# Nanobody edits at the surface of an archaeal acetyltransferase

The surface covered by this nanobody combines a helical face, strands and exposed loops of an acetyltransferase from Archaeoglobaceae. All structures and effects reported here come from computational prediction, and none is measured.

Target, possibly one domain of the full protein: MFSLEEITIRKASLEDYTEEKYEFIYNWMSQVADYLYFTPKRERMEKDRIRFLASLESNLTVVAVTNDGKVVGQCQLFKSDSPKLSHVAKVGIAVAPSYWRKGIGTALLRKIEEIAKSEGIIKIEAEVIAPNTAALNLFKKNGYHQEGRRLKKFNFKGSLVDEIEFGKFL

Starting nanobody: QVQLVESGGGLVQAGGSLRLSCAASGINVLISNMAWYRQDPGKQRALVARIDSYDDIEYDDSVKGRFTISRDNAKNTVHLQMNSLKPEDTAVYYCNARKPGWPTDYWGQGTQVTVSS

A model of the two together, with the target as the first chain:
């Protein structure tokens, strides 16, 4: 029904996370919540929105936005304050399930990697739980290599699962 | 630079109350994991209360129902309201902060709480 030409990949702005737009994001984040450390709760939605807006000041954020202004994917870069780690950042990414397999995850990664490189980042790391095969495949396809595995780190639907640690040199 | 400055400690009689404050700079308390620890002489620091970046709160069993951790986002400050104080609550109390996803801890310099019987 739609193509990538109708999806814009760009830096986030405050206008992307108004109350109505954030509710849309919150709803699709709930569909993937089992794979995330973040657990959406409806009574907390406005507090979580304010928290996310605050994170935009500290964390480089790239969004995938439809023509009508809905955020259907987002990617954040997290940097350490340690001068010994100033060349490294961690990335988190989520894409609305109805928009999977349309190249959006790859486009988000490419954009945030480009900006990260221009800001002096040499290495990006990502952490993905083993059951999240979509994210595992996304990172592998985009040149990320497994660097480690943390055993039984994450409680996935009552079962303890491993976390896969990825790295990529830019 | 991240700095955490504790205040509000002091001498108080058993049954009394104190409110500890941790003023933060260089880190945003709203999006950080914040905690209070205590240290007795010769022992390792022990968790008293924590509030993570998603507002999930945990208390040590010995303080449940008596202590309350909270954030004041406008002042970038975390508080520990300490009610029904007991002599065994006497310790140095430390504020702790962590950015989610990184292992680095930031610590304040501590504030003494002394509860007399």
């Amino acid at each position: 029904m739609f193509s990538l030409e109708e999806i814009t990949i760009r830096k986030a702005s405050l206008e992307d996370y108004t109350e109505e737009k954030y509710e849309f994001i919150y709803n699709w984040m709930s569909q993937v919540a089992d794979y995330l450390y973040f657990t959406p709760k409806r009574e907390r939605m406005e507090k979580d929105r304010i928290r996310f807006l605050a994170s935009l000041e500290s964390n480089l954020t790239v969004v995938a936005v439809t023509n009508d202004g809905k955020v259907v994917g987002q990617c954040q870069l997290f940097k350490s304050d340690s001068p010994k780690l100033s060349h490294v950042a961690k990335v988190g990414i989520a894409v609305a399930p109805s928009y999977w397999r349309k190249g959006i995850g790859t486009a988000l990664l490419r954009k945030i990697e480009e900006i990260a490189k221009s800001e002096g980042i040499i290495k990006i790391e990502a952490e993905v739980i083993a059951p999240n095969t979509a994210a595992l495949n996304l990172f592998k396809k985009n040149g990320y290599h497994q660097e480690g595995r943390r055993l039984k780190k994450f409680n996935f639907k009552g079962s303890l699962v491993d976390e896969i640690e990825f790295g990529k040199f830019l | 630079q991240v700095q955490l400055v504790e205040s509000g400690g002091g001498l108080v009689q058993a049954g009394g109350s104190l409110r500890l404050s941790c003023a933060a700079s260089g880190i945003n308390v709203l999006i950080s994991n914040m905690a209070w620890y205590r240290q007795d002489p010769g022992k390792q620091r022990a968790l008293v209360a924590r509030i993570d970046s998603y507002d999930d709160i945990e208390y040590d069993d010995s303080v449940k129902g008596r202590f309350t951790i909270s954030r004041d986002n406008a002042k970038n400050t975390v508080h520990l309201q300490m009610n029904s104080l007991k002599p065994e609550d006497t310790a140095v109390y430390y504020c702790n902060a962590r950015k989610p996803g990184w292992p680095t801890d930031y610590w304040g310099q501590g504030t003494q709480v002394t509860v007399s019987s």

Numbering is sequential along each chain and follows no antibody scheme. Initially, the nanobody's CDR1 and CDR2 loops meet the helical face around target R51, while CDR3 lays W102 against the strands and loop spanning target F78 to K90. Each candidate edits the nanobody and is compared with the current lead, the best design so far.

## CDR3 beside target D81

The first candidate carries Y106H, replacing a CDR3 tyrosine that only grazes target D81. It ranks better than the starting design and becomes the current lead. H106 forms a hydrogen bond to D81, suggesting that the shorter ring puts a donor in a better place for the carboxylate.

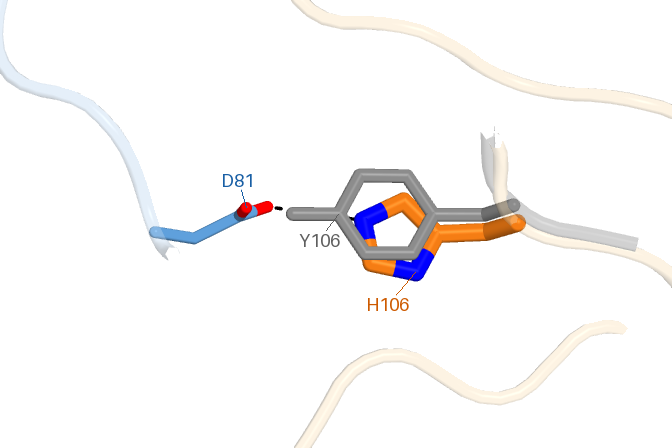
Y106H beside target D81, with the old side chain in gray, the new one in orange and target residues in blue. Throughout, dashed lines are the polar contacts of just the one model drawn; the discussion ignores those that don't recur across predictions.

K99S shortens a CDR3 lysine that rests against target D81. The candidate scores far below the current lead and is dropped. The model no longer places the nanobody reliably, possibly because serine lacks both the reach and the positive charge to engage this aspartate.

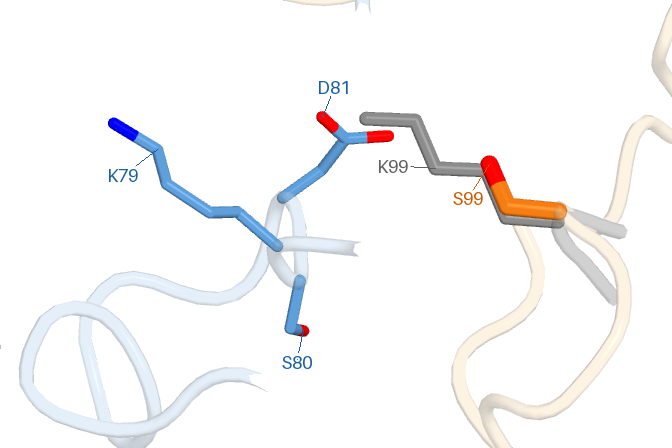
K99S with target K79, S80 and D81.

## CDR1 and CDR2 along the helical face

Y54F removes the hydroxyl from a CDR2 tyrosine that lies against target Y37 and F38 and makes a backbone hydrogen bond with target R44. The ranking is essentially unchanged, so tyrosine stays. Phenylalanine keeps only the F38 contact, which suggests that the ring matters more than the hydroxyl.

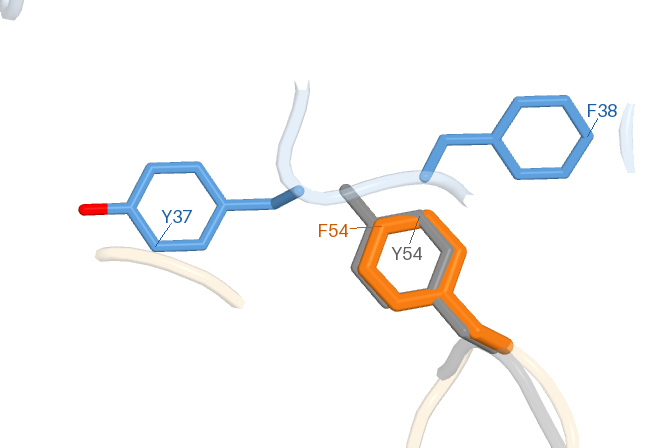
Y54F with target Y37 and F38.

D55I replaces a CDR2 aspartate that forms salt bridges with target K47 and R51 and also presses against R51. This candidate ranks much lower and is discarded. No dependable complex emerges. A branched hydrocarbon is probably hard to accommodate among these charged side chains.

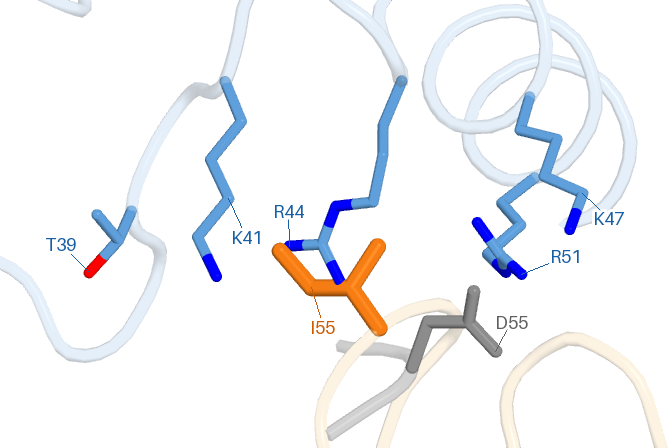
D55I laid onto the earlier design's pose, with target K41, R44, K47 and R51.

In CDR1, L30V trims a leucine that touches target I50 and R51. It comes out about level with the current lead, and leucine is retained. Valine still meets R51 but loses I50, so the I50 contact appears to contribute little.

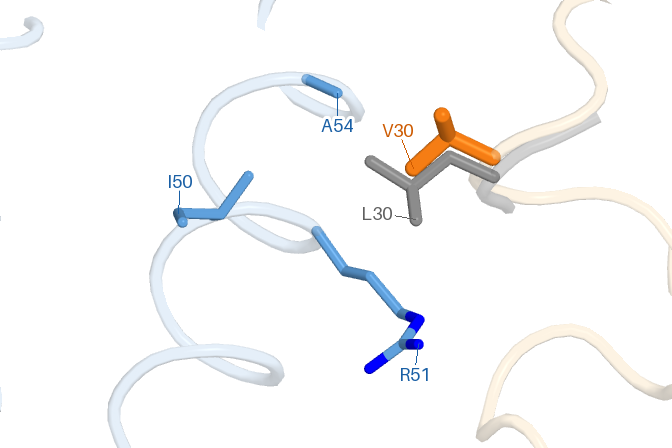
L30V with target I50, R51 and A54.

## CDR3 against the strands

G101K adds a side chain at a CDR3 glycine that has a backbone hydrogen bond with target K90. The edit is predicted to boost binding and joins the current lead. K101 preserves that bond and lies against target F78 and K90. Nanobody P100 also gains contact with F78, while L30 loses target I50. The likely benefit is the lysine's long hydrocarbon stem covering the aromatic ring.

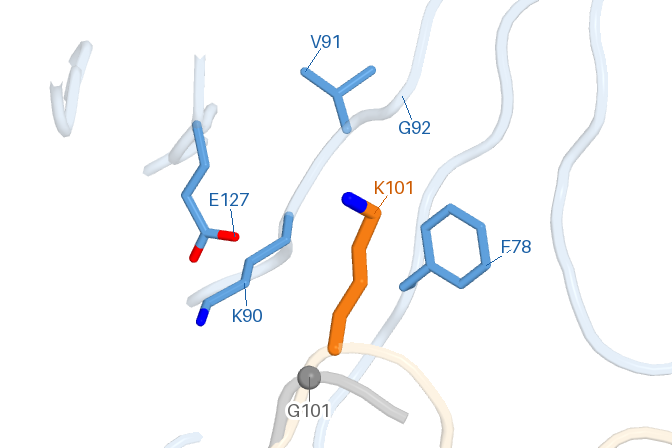
G101K with target F78, K90 and E127.

## The helical face and the D81 loop

L30V+I31V+K99G shortens residues in both regions. In CDR1, L30 touches target R51, and I31 touches target R51, A54 and S55. In CDR3, K99 rests against target D81 and forms a salt bridge with it. The combination ranks far worse and is set aside, with no reliable binding geometry. Given the earlier results for L30V and K99S, losing the lysine is a plausible cause, although I31V is not tested separately.

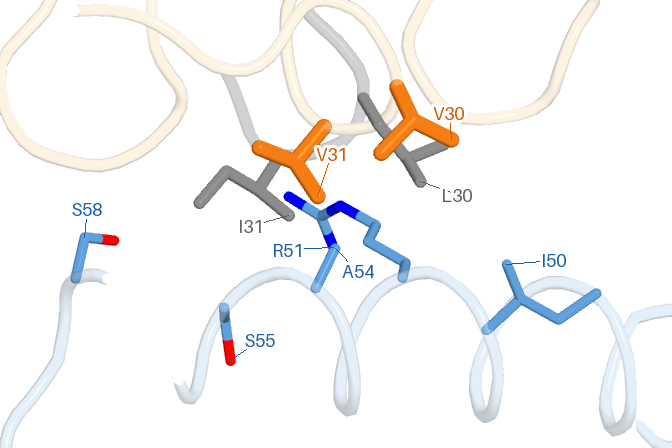
I31V and L30V with target I50, R51, A54, S55 and S58.

The next candidate is I31L+Y54S+D55Q. I31 sits against the target helix at R51, A54 and S55. Y54 meets target Y37 and F38 and has backbone hydrogen bonds with R44 and R51, while D55 leans on both arginines and forms a salt bridge with R51. The candidate comes out far behind in the prediction and is not kept. Its placement is uncertain, and the loss of the aromatic ring cannot be separated from the other changes.

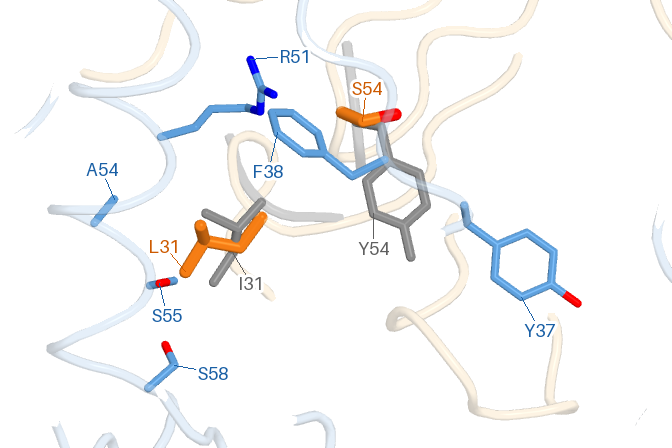
I31L and Y54S laid onto the earlier design's pose, with target Y37, F38, R51, A54 and S55.

D55G removes the CDR2 side chain that contacts target R44 and pairs with target R51. It scores above the current lead and is carried forward. Glycine only brushes the two arginines, so the salt bridge appears dispensable. The contacts do not explain the gain, but glycine may relieve crowding or permit a backbone turn that other residues disfavor.

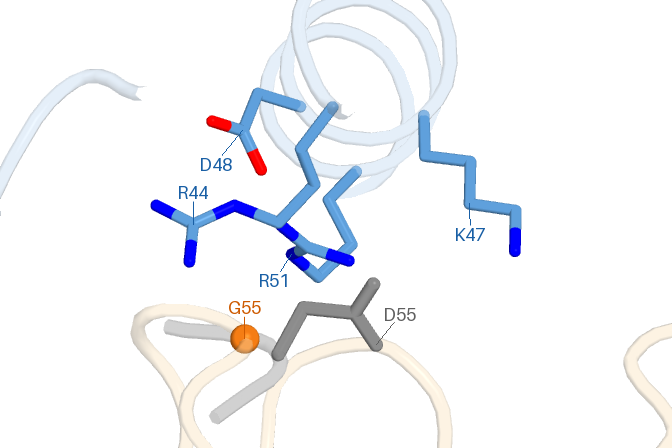
D55G with target R44, K47, D48 and R51.

## CDR3 and its neighboring loops

H106D replaces the CDR3 histidine that hydrogen-bonds to target D81. The edit is predicted to diminish binding, and histidine stays. D106 puts a negative charge close to that of D81, which probably exchanges an attraction for a repulsion.

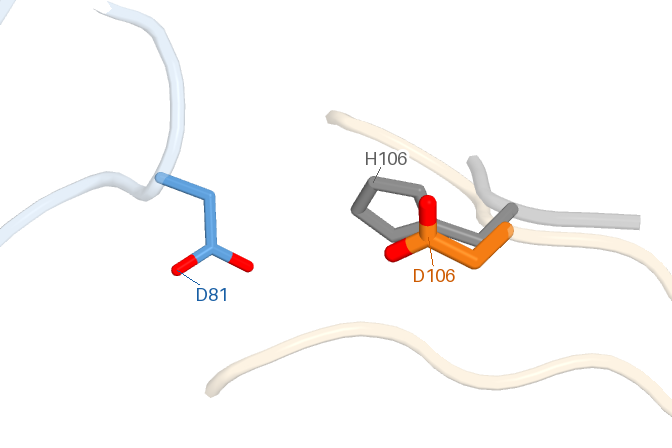
H106D beside target D81.

L30M+K99R+P103D alters CDR1 L30, which touches target I50 and R51, and CDR3 K99, which touches target D81. P103, also in CDR3, has no consistent partner. The candidate ranks much lower and is dropped. The model finds no trustworthy arrangement to show which edit is responsible. Replacing proline could loosen CDR3, and the aspartate adds negative charge to a loop that faces D81.

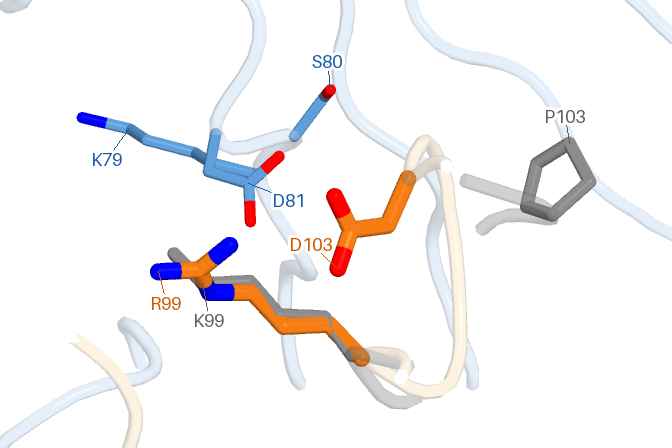
K99R and P103D laid onto the earlier design's pose, with target K79, S80 and D81.

E58T+K99R+T104N changes a CDR2 glutamate with no persistent target contact, the lysine resting on target D81, and a CDR3 threonine that just reaches D81. It comes out ahead in the prediction and becomes the current lead. R99 lies against D81 and forms a salt bridge with it, N104 adds a hydrogen bond to it, and T58 still has no steady partner. Closer engagement of D81 is a reasonable explanation, although no single edit can be credited. Arginine is evidently acceptable here, which points to L30M or P103D in the previous loss.

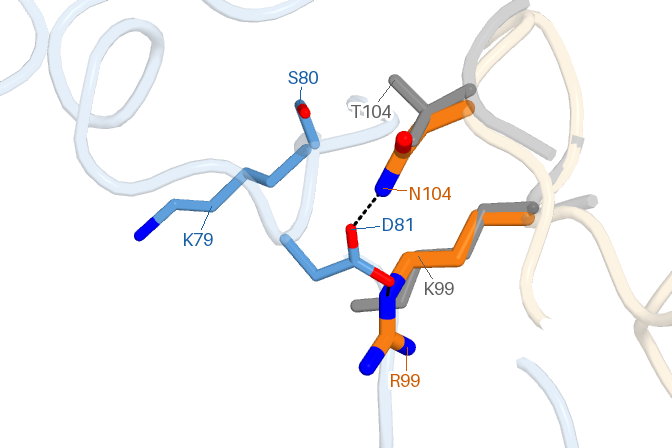
K99R and T104N with target K79, S80 and D81.

## The helical face, strands and loops

G55L places a leucine at the CDR2 glycine that skims target R44 and R51. It scores far below the current lead, so glycine remains. As with isoleucine, the complex is not reliably modelled, consistent with a poor fit for hydrophobic bulk beside the arginines.

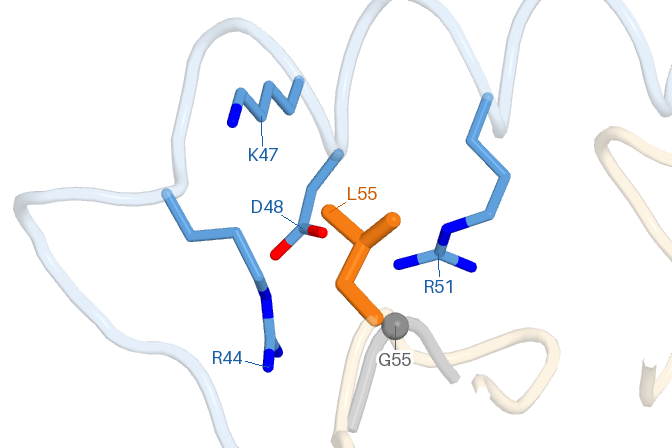
G55L laid onto the earlier design's pose, with target R44, K47, D48 and R51.

I31Y+K101Q+N104T edits CDR1 and CDR3 together. I31 touches target R51, A54 and S55, K101 lies against target F78 and K90, and N104 hydrogen-bonds to target D81. The candidate ranks far worse and is discarded. Y31 leaves R51, contacts A54, S55 and S58, and hydrogen-bonds to S58. Nanobody L30 gains target A54, while Y54 loses its backbone hydrogen bond with R51. Q101 keeps the lysine's contacts without its charge, and T104 only grazes D81. A weaker hold on R51 and D81 may outweigh the new contacts, but the edits are not tested individually.

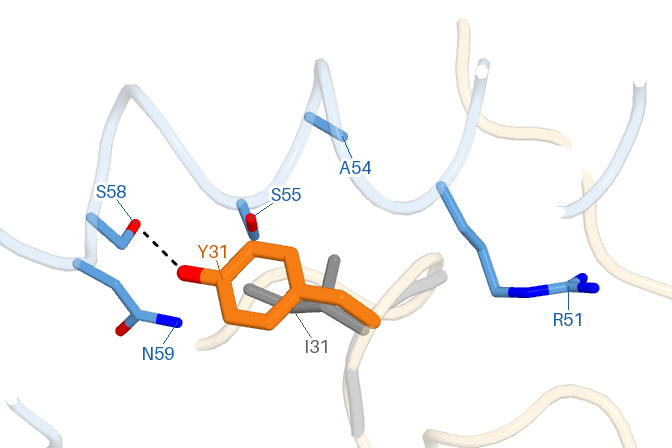
I31Y with target R51, A54, S55 and S58.

G55V puts a smaller branched side chain at the glycine next to target R44 and R51. It comes out far behind in the prediction and is not adopted. The model again gives no dependable placement, suggesting that even modest hydrophobic bulk is unsuitable here.

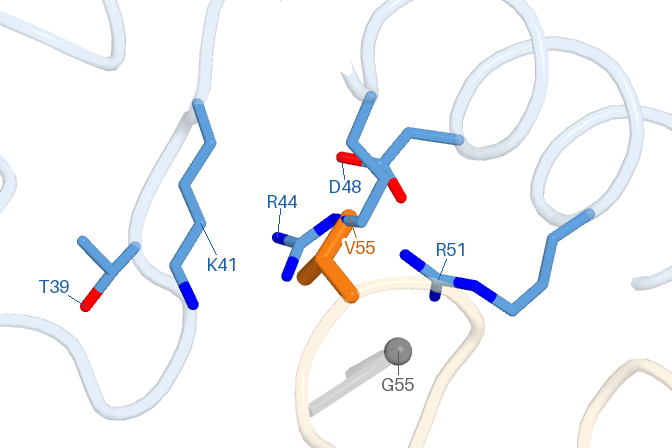
G55V laid onto the earlier design's pose, with target K41, R44, D48 and R51.

## The complete interface

The best design overall carries D55G+E58T+K99R+G101K+T104N+Y106H. It ranks far better than the starting nanobody, and its interface is predicted with confidence.

Final nanobody: QVQLVESGGGLVQAGGSLRLSCAASGINVLISNMAWYRQDPGKQRALVARIDSYGDITYDDSVKGRFTISRDNAKNTVHLQMNSLKPEDTAVYYCNARRPKWPNDHWGQGTQVTVSS

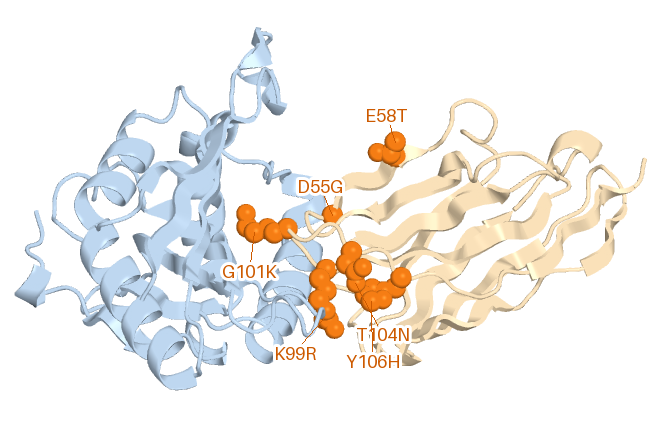
The final complex, with the target in pale blue, the nanobody in pale orange and side chains that differ from the start as orange spheres.

Around target D81, the predictions favor a long, positively charged side chain at nanobody position 99 and hydrogen-bond donors nearby, as H106 and N104 provide. Over the strands, they favor K101, whose long side chain joins P100 against target F78. Nanobody W102, never edited, hydrogen-bonds to the F78 backbone and covers target K79, S80, L85 and V88 to K90.

On the helical face, the predictions favor keeping aliphatic side chains at nanobody positions 30 and 31, an aromatic ring at 54 against target F38, and glycine at 55. Nanobody S53 and Y54 make backbone hydrogen bonds with target R51, and the unedited D56 forms salt bridges with target K41 and R44. The changes they disfavor are a short side chain at 99, an acidic residue at 106 and a branched hydrophobic residue at 55.